User: The target is a fumarylacetoacetase-like C-terminal domain-containing protein from Moraxellaceae.

Target sequence: MSIRFKDEVVERVNNVYCIGRNYSEHIKELGNKAEDTPVVFLKTNTSIATDNKISLPNSNFSNDIHHEVELVIYINKDVDNISETEASSCIGGYAIGLDFTARDLQSSLKAKGLPWTLSKSFKNAGWVSSFTHGKVEKVTTIELYINDELKQVGSSEQMIFPITYLISYLSQIYGLRKGDLIFTGTPAGVGKVTQGDLLKLVLNKTMNYNIEIV

Starting 92-residue minibinder: GLEGMTLEELIAEARKALAEARKVLAEAGVFNAGDLYDIPDSDPDAGDLREIGFYANVLAVLLIREDPSEKPLYRKAIREIRKYIASYRARQ

What is the site like?

Reply: It spans target loops around Arg21 and Ala188, a helix carrying Arg103, and strands around Thr141 and Val153. All structures and binding effects here are computed, not measured.

User: Take the binder substitutions aspartate 38 to tryptophan, asparagine 57 to valine and valine 58 to tyrosine. On the target, Asp38 forms salt bridges with Arg21 and Lys110, Asn57 hydrogen-bonds to Gln158, and Val58 touches Val153.

Reply: Computed binding goes down sharply, leaving no reliable placement. Lost polar partners or added bulk could be responsible.

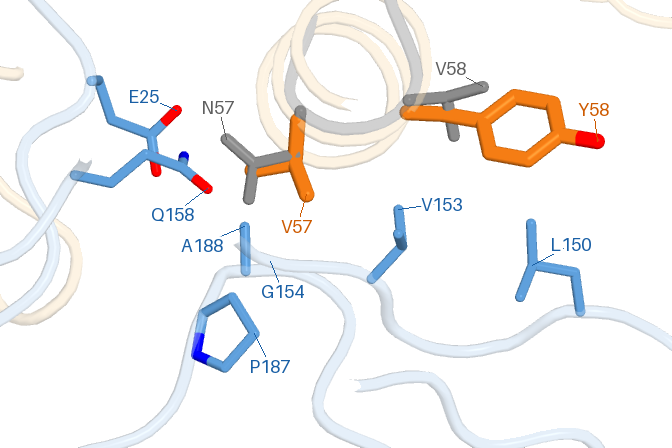
Asparagine 57 to valine and valine 58 to tyrosine, overlaid on the earlier pose near Val153 and Gln158, with old side chains gray, new ones orange and target residues blue. In every panel, a dashed line is a polar contact in that particular model; the text follows the consensus of the predictions, so the two can differ.

User: What about aspartate 38 to alanine, with leucine 73 to aspartate? Leu73 grazes target Leu150.

Reply: This mutant is a poorer predicted binder. Neither new residue holds a contact, and the missing salt bridges plausibly contribute.

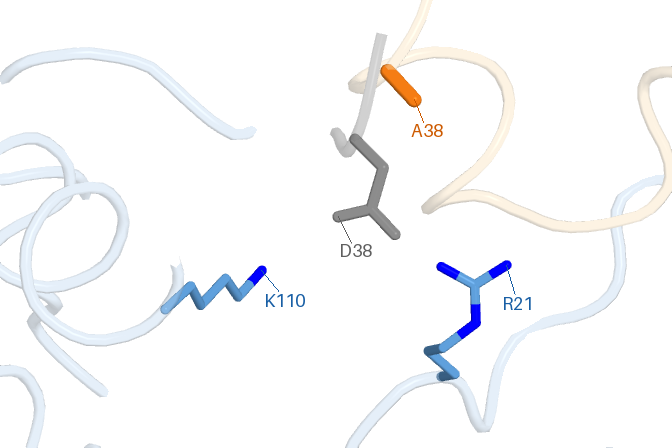
Aspartate 38 to alanine beside target Arg21 and Lys110.

User: And glycine 34 to alanine? The glycine only brushes target Arg21.

Reply: Computed binding goes up, making this the current lead. Ala34 rests against Arg21. Its methyl probably fills a small gap, and alanine also suits a helix better than glycine does.

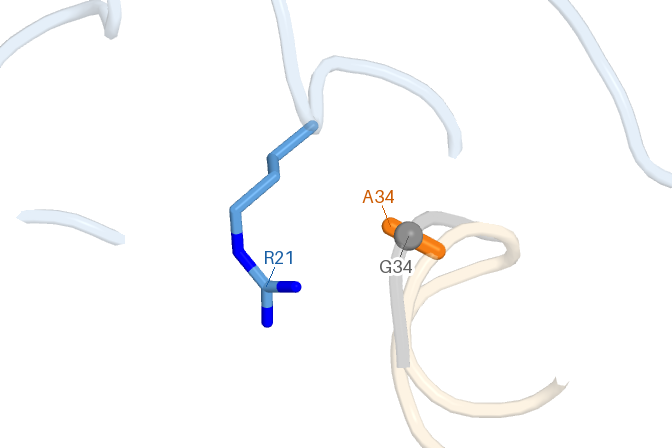
Glycine 34 to alanine beside target Arg21.

User: Next come tyrosine 37 to methionine and asparagine 57 to alanine. Tyr37 lies against target Val190 and hydrogen-bonds to the Gly189 backbone; Asn57 contacts target Val153 and Gln158.

Reply: The pair is predicted to be very harmful, and the docking becomes uncertain. Both substitutions remove hydrogen-bonding groups, so either could matter.

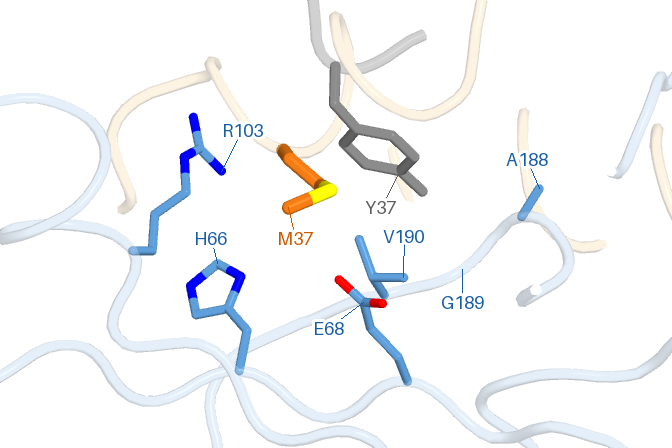
Tyrosine 37 to methionine near target Arg103, Gly189 and Val190.

User: Consider aspartate 38 to asparagine, valine 61 to leucine and glutamate 70 to lysine. The acids pair with target Arg21 and Lys205, respectively; Val61 sits against target Thr141, Val153 and Gly154.

Reply: Computed binding drops steeply, with no dependable pose. Removing negative charge opposite basic residues is a likely cause, though leucine may also crowd the strands.

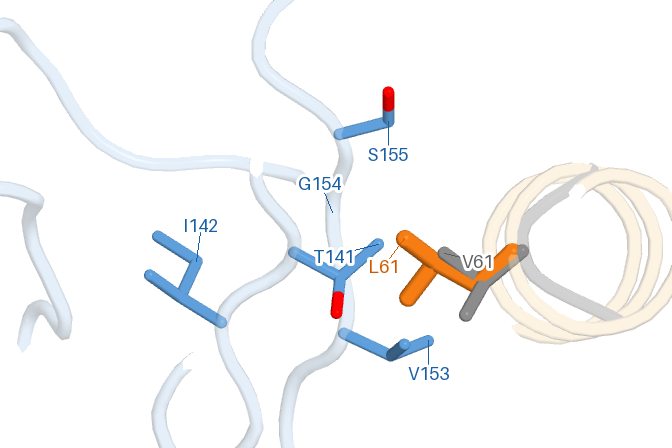
Valine 61 to leucine, overlaid on the earlier pose near target Thr141, Val153 and Gly154.

User: How does phenylalanine 54 to glutamate fare? The ring covers target Leu150, Lys151 and Gln152.

Reply: It is computed to be strongly unfavorable, and no convincing complex emerges. This patch apparently needs a nonpolar cover, which a carboxylate cannot supply.

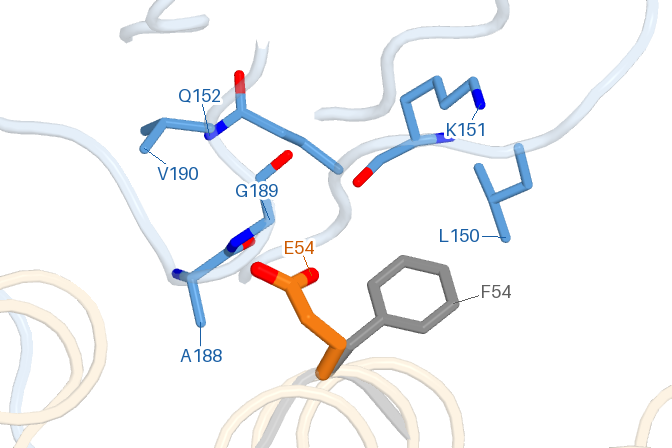
Phenylalanine 54 to glutamate, overlaid on the earlier pose near target Leu150, Lys151 and Gln152.

User: What of alanine 17 to valine with asparagine 57 to serine? Ala17 has no lasting contact; Asn57 meets target Val153 and Gln158.

Reply: The result is a much poorer predicted binder. The pose moves, neither new residue engages the target, and binder Glu70 loses its salt bridge. The contacts don't reveal which substitution drives the shift.

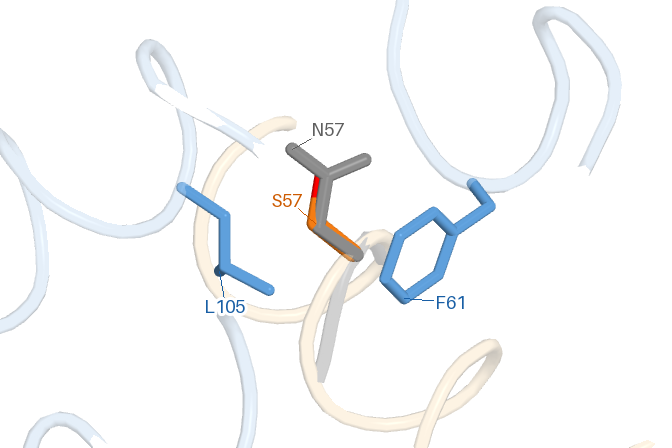
Asparagine 57 to serine, with the old binder overlaid on the new pose, near target Phe61 and Leu105.

User: Try alanine 26 to glutamine, valine 58 to leucine and isoleucine 64 to proline. These residues touch target His26 (faintly), Val153 and Val139, respectively.

Reply: Computed binding goes down. Gln26 meets His26 and Leu58 adds target Leu150, but Pro64 only skims target Glu157. Proline may disturb its helix enough to outweigh those gains.

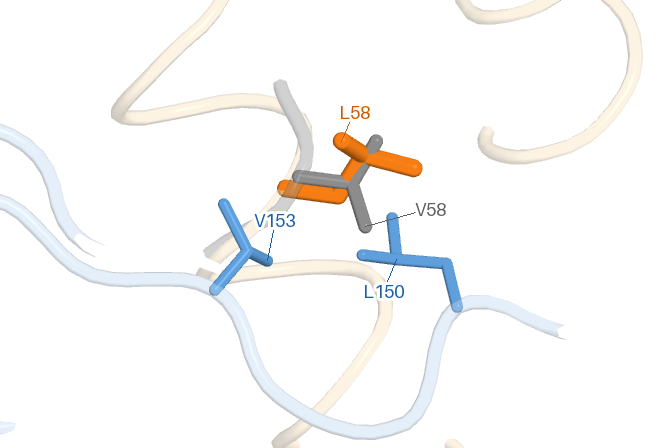
Valine 58 to leucine beside target Leu150 and Val153.

User: And arginine 22 to phenylalanine with phenylalanine 31 to tryptophan? Arg22 hydrogen-bonds to target Glu25 and His26; Phe31 touches target Lys33 and bonds backbone to backbone with Glu25.

Reply: Together they are predicted to be harmful. Both rings reach His26, but binder Asn32 loses target Arg21, perhaps because the extra bulk displaces its loop.

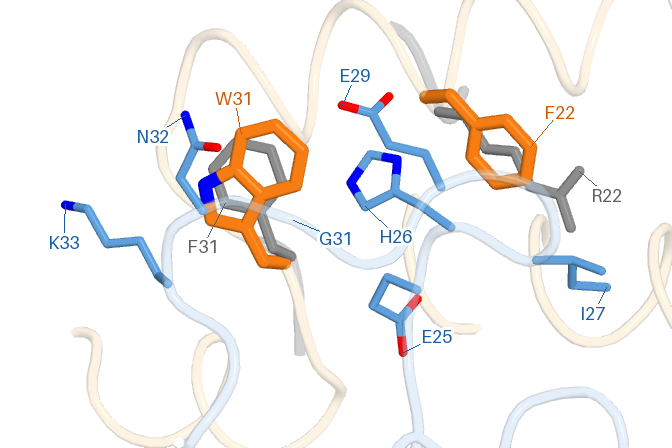
Arginine 22 to phenylalanine and phenylalanine 31 to tryptophan near target Glu25, His26 and Lys33.

User: Now asparagine 32 to aspartate and phenylalanine 54 to leucine. Asn32 hydrogen-bonds to target Arg21's backbone; Phe54 spans target Leu150 to Gln152.

Reply: This mutant is a better predicted binder and becomes the current lead. Asp32 forms a salt bridge with Arg21, while Leu54 retains only Gln152. The charge pair seems the likelier benefit, though it is not isolated.

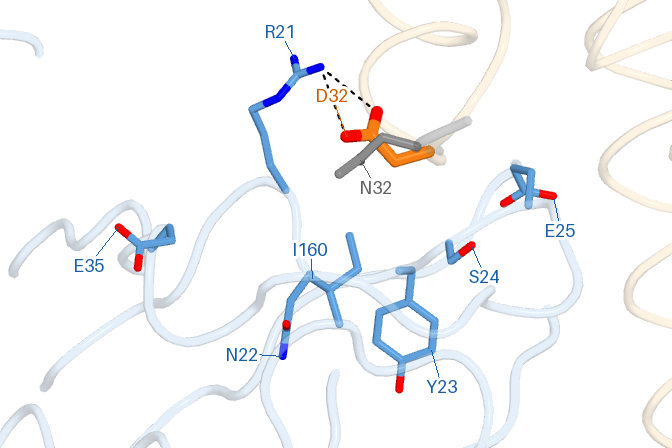
Asparagine 32 to aspartate near target Arg21 and Tyr23.

User: What about aspartate 41 to tryptophan, arginine 65 to asparagine and aspartate 67 to asparagine? Asp41 has no stable partner, Arg65 contacts target Thr141, Glu143 and Lys205, and Asp67 pairs with Lys205.

Reply: Computed binding falls a long way. Neither asparagine holds the target, and Trp41 just brushes target Asp64 and His66. Releasing the area around Lys205 may be the cost.

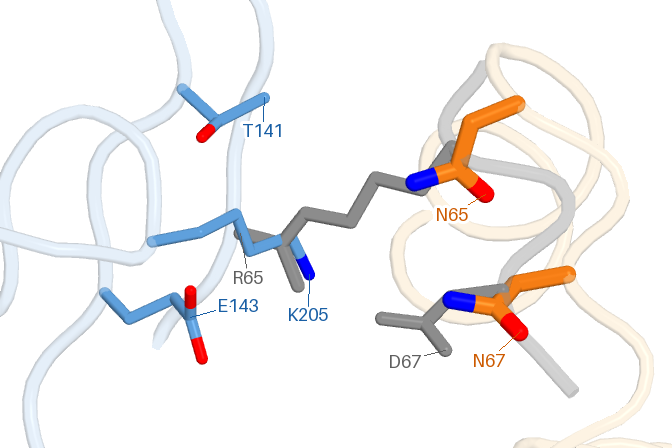
Arginine 65 and aspartate 67, each to asparagine, near target Thr141, Glu143 and Lys205.

User: Take arginine 50 to glutamate with glycine 53 to aspartate. Arg50 makes no persistent contact, and Gly53 grazes target Glu25.

Reply: That is computed to be highly unfavorable. Glu50 finds no partner, Asp53 skims target Ala188 and Gly189, and backbone bonds to target Tyr23, Glu25 and His26 disappear. An acid may fit badly in the space near Glu25.

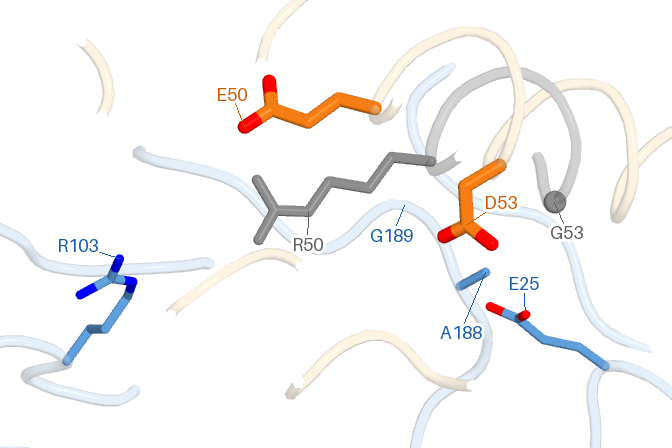
Arginine 50 to glutamate and glycine 53 to aspartate near target Glu25, Arg103 and Ala188.

User: How about arginine 22 to methionine, leucine 54 to phenylalanine and asparagine 57 to serine? Here Arg22 touches target Ile27, Leu54 touches Gln152, and Asn57 hydrogen-bonds to Val153 and Gln158.

Reply: The combination is predicted to be helpful and takes over as the current lead. Met22 lies along target Glu25 and His26, Phe54 regains Leu150 and Lys151 and adds Gly189, and Ser57 keeps both hydrogen bonds. Broader packing may explain it. Serine evidently fits here, despite the earlier result alongside Val17.

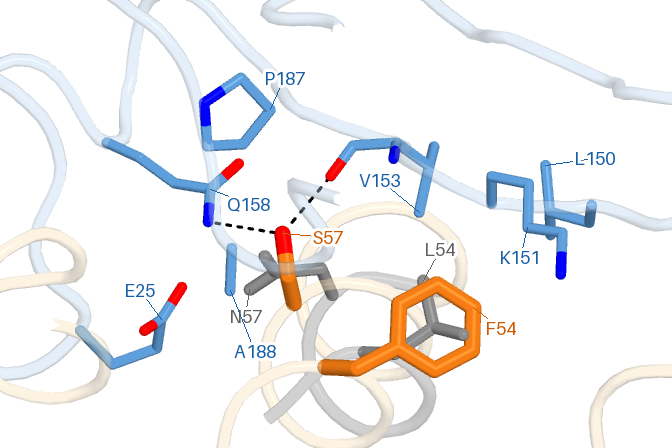
Leucine 54 to phenylalanine and asparagine 57 to serine near target Leu150, Val153 and Gln158.

User: And alanine 26 to isoleucine with valine 30 to alanine? Both lightly touch target His26.

Reply: They are predicted to be harmless, without improving on the current lead. Ile26 contacts target His26 and Glu29, and Ala30 still grazes His26. Binder Met22 loses a backbone bond, possibly offsetting the gain.

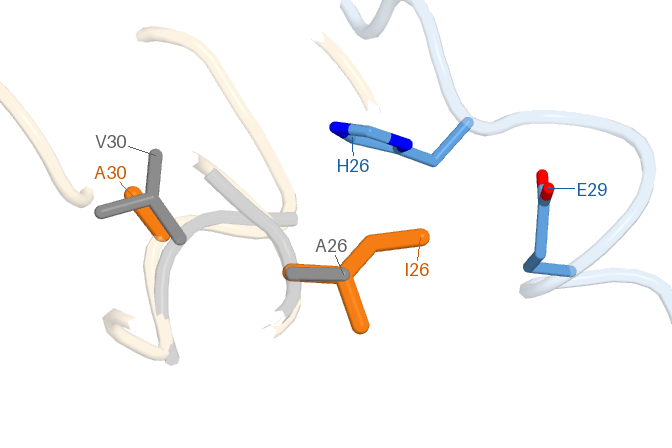
Alanine 26 to isoleucine and valine 30 to alanine near target His26 and Glu29.

User: What does arginine 65 to phenylalanine do? The arginine hydrogen-bonds to target Thr141, pairs with Glu143 and lies against the similarly charged Lys205.

Reply: Computed binding is about unchanged, so the current lead stays. Phe65 still contacts Thr141 and Lys205. Packing and relief from repulsion may balance the lost polar bonds.

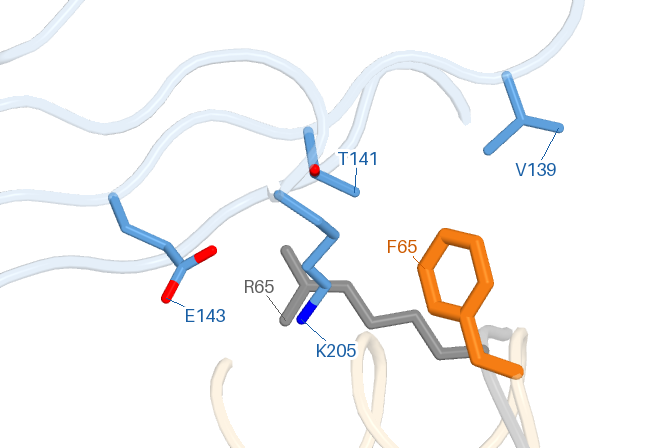
Arginine 65 to phenylalanine near target Thr141, Glu143 and Lys205.

User: Consider phenylalanine 31 to glutamate, glutamate 70 to aspartate and lysine 71 to alanine. Phe31's backbone bonds to target Ser24, Glu70 pairs with target Lys205, and Lys71 has no regular partner.

Reply: Computed binding goes down heavily. Asp70 keeps the salt bridge and Ala71 stays clear, but Glu31 only skims the target loop. Suspicion falls on its charge near target Glu25.

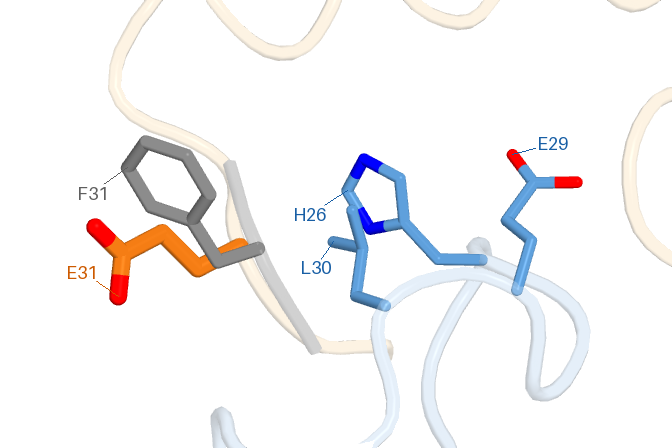
Phenylalanine 31 to glutamate near target His26, Glu29 and Leu30.

User: And alanine 34 to aspartate with serine 57 to histidine? Ala34 rests against target Arg21; Ser57 bonds to target Val153 and Gln158.

Reply: This is a far poorer predicted binder. Asp34 loses Arg21 despite their opposite charges, and His57 keeps Val153 but trades Gln158 for Ala188. Either may be too large.

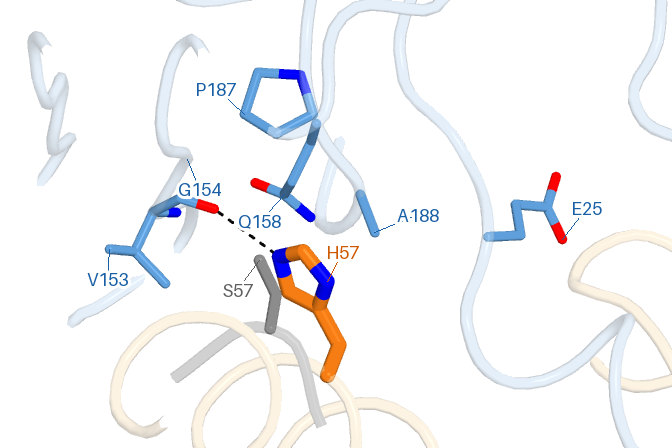
Serine 57 to histidine near target Val153, Gln158 and Ala188.

User: Which design is best overall?

Reply: The current lead, a far better predicted binder than the start, with a confidently modelled interface. It carries arginine 22 to methionine, asparagine 32 to aspartate, glycine 34 to alanine and asparagine 57 to serine.

Final sequence: GLEGMTLEELIAEARKALAEAMKVLAEAGVFDAADLYDIPDSDPDAGDLREIGFYASVLAVLLIREDPSEKPLYRKAIREIRKYIASYRARQ

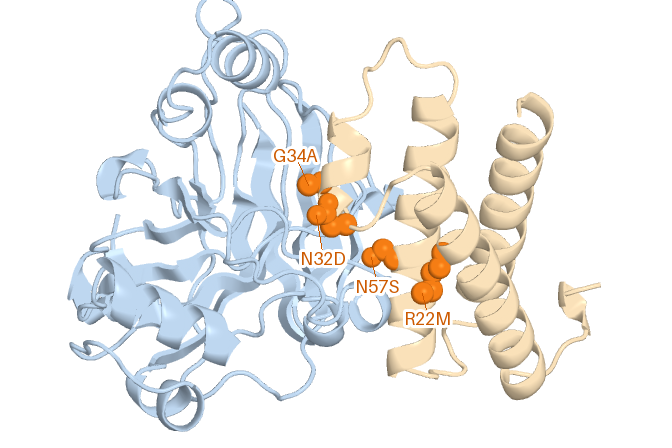
The final complex, target pale blue and binder pale orange, with side chains that differ from the start as orange spheres.

User: What does this target want from a binder?

Reply: The predictions favor acids at binder positions 32, 35 and 38 around target Arg21, with a small alanine at 34, the only gain traced to a single substitution. They favor Tyr37 against target Arg103 and Val190, and Met22 and Phe31 along the loop bearing target Glu25.

Across the target's strands, they favor a nonpolar residue at binder position 54, a small hydrogen-bonding one at 57, valines at 58 and 61, a large side chain at 65, and an acid at 70 facing target Lys205.

They argue against glutamate at 54 and, less certainly because substitutions came together, against acids at 31, 34 or 53, proline at 64, and removing the acids that face the target's basic residues.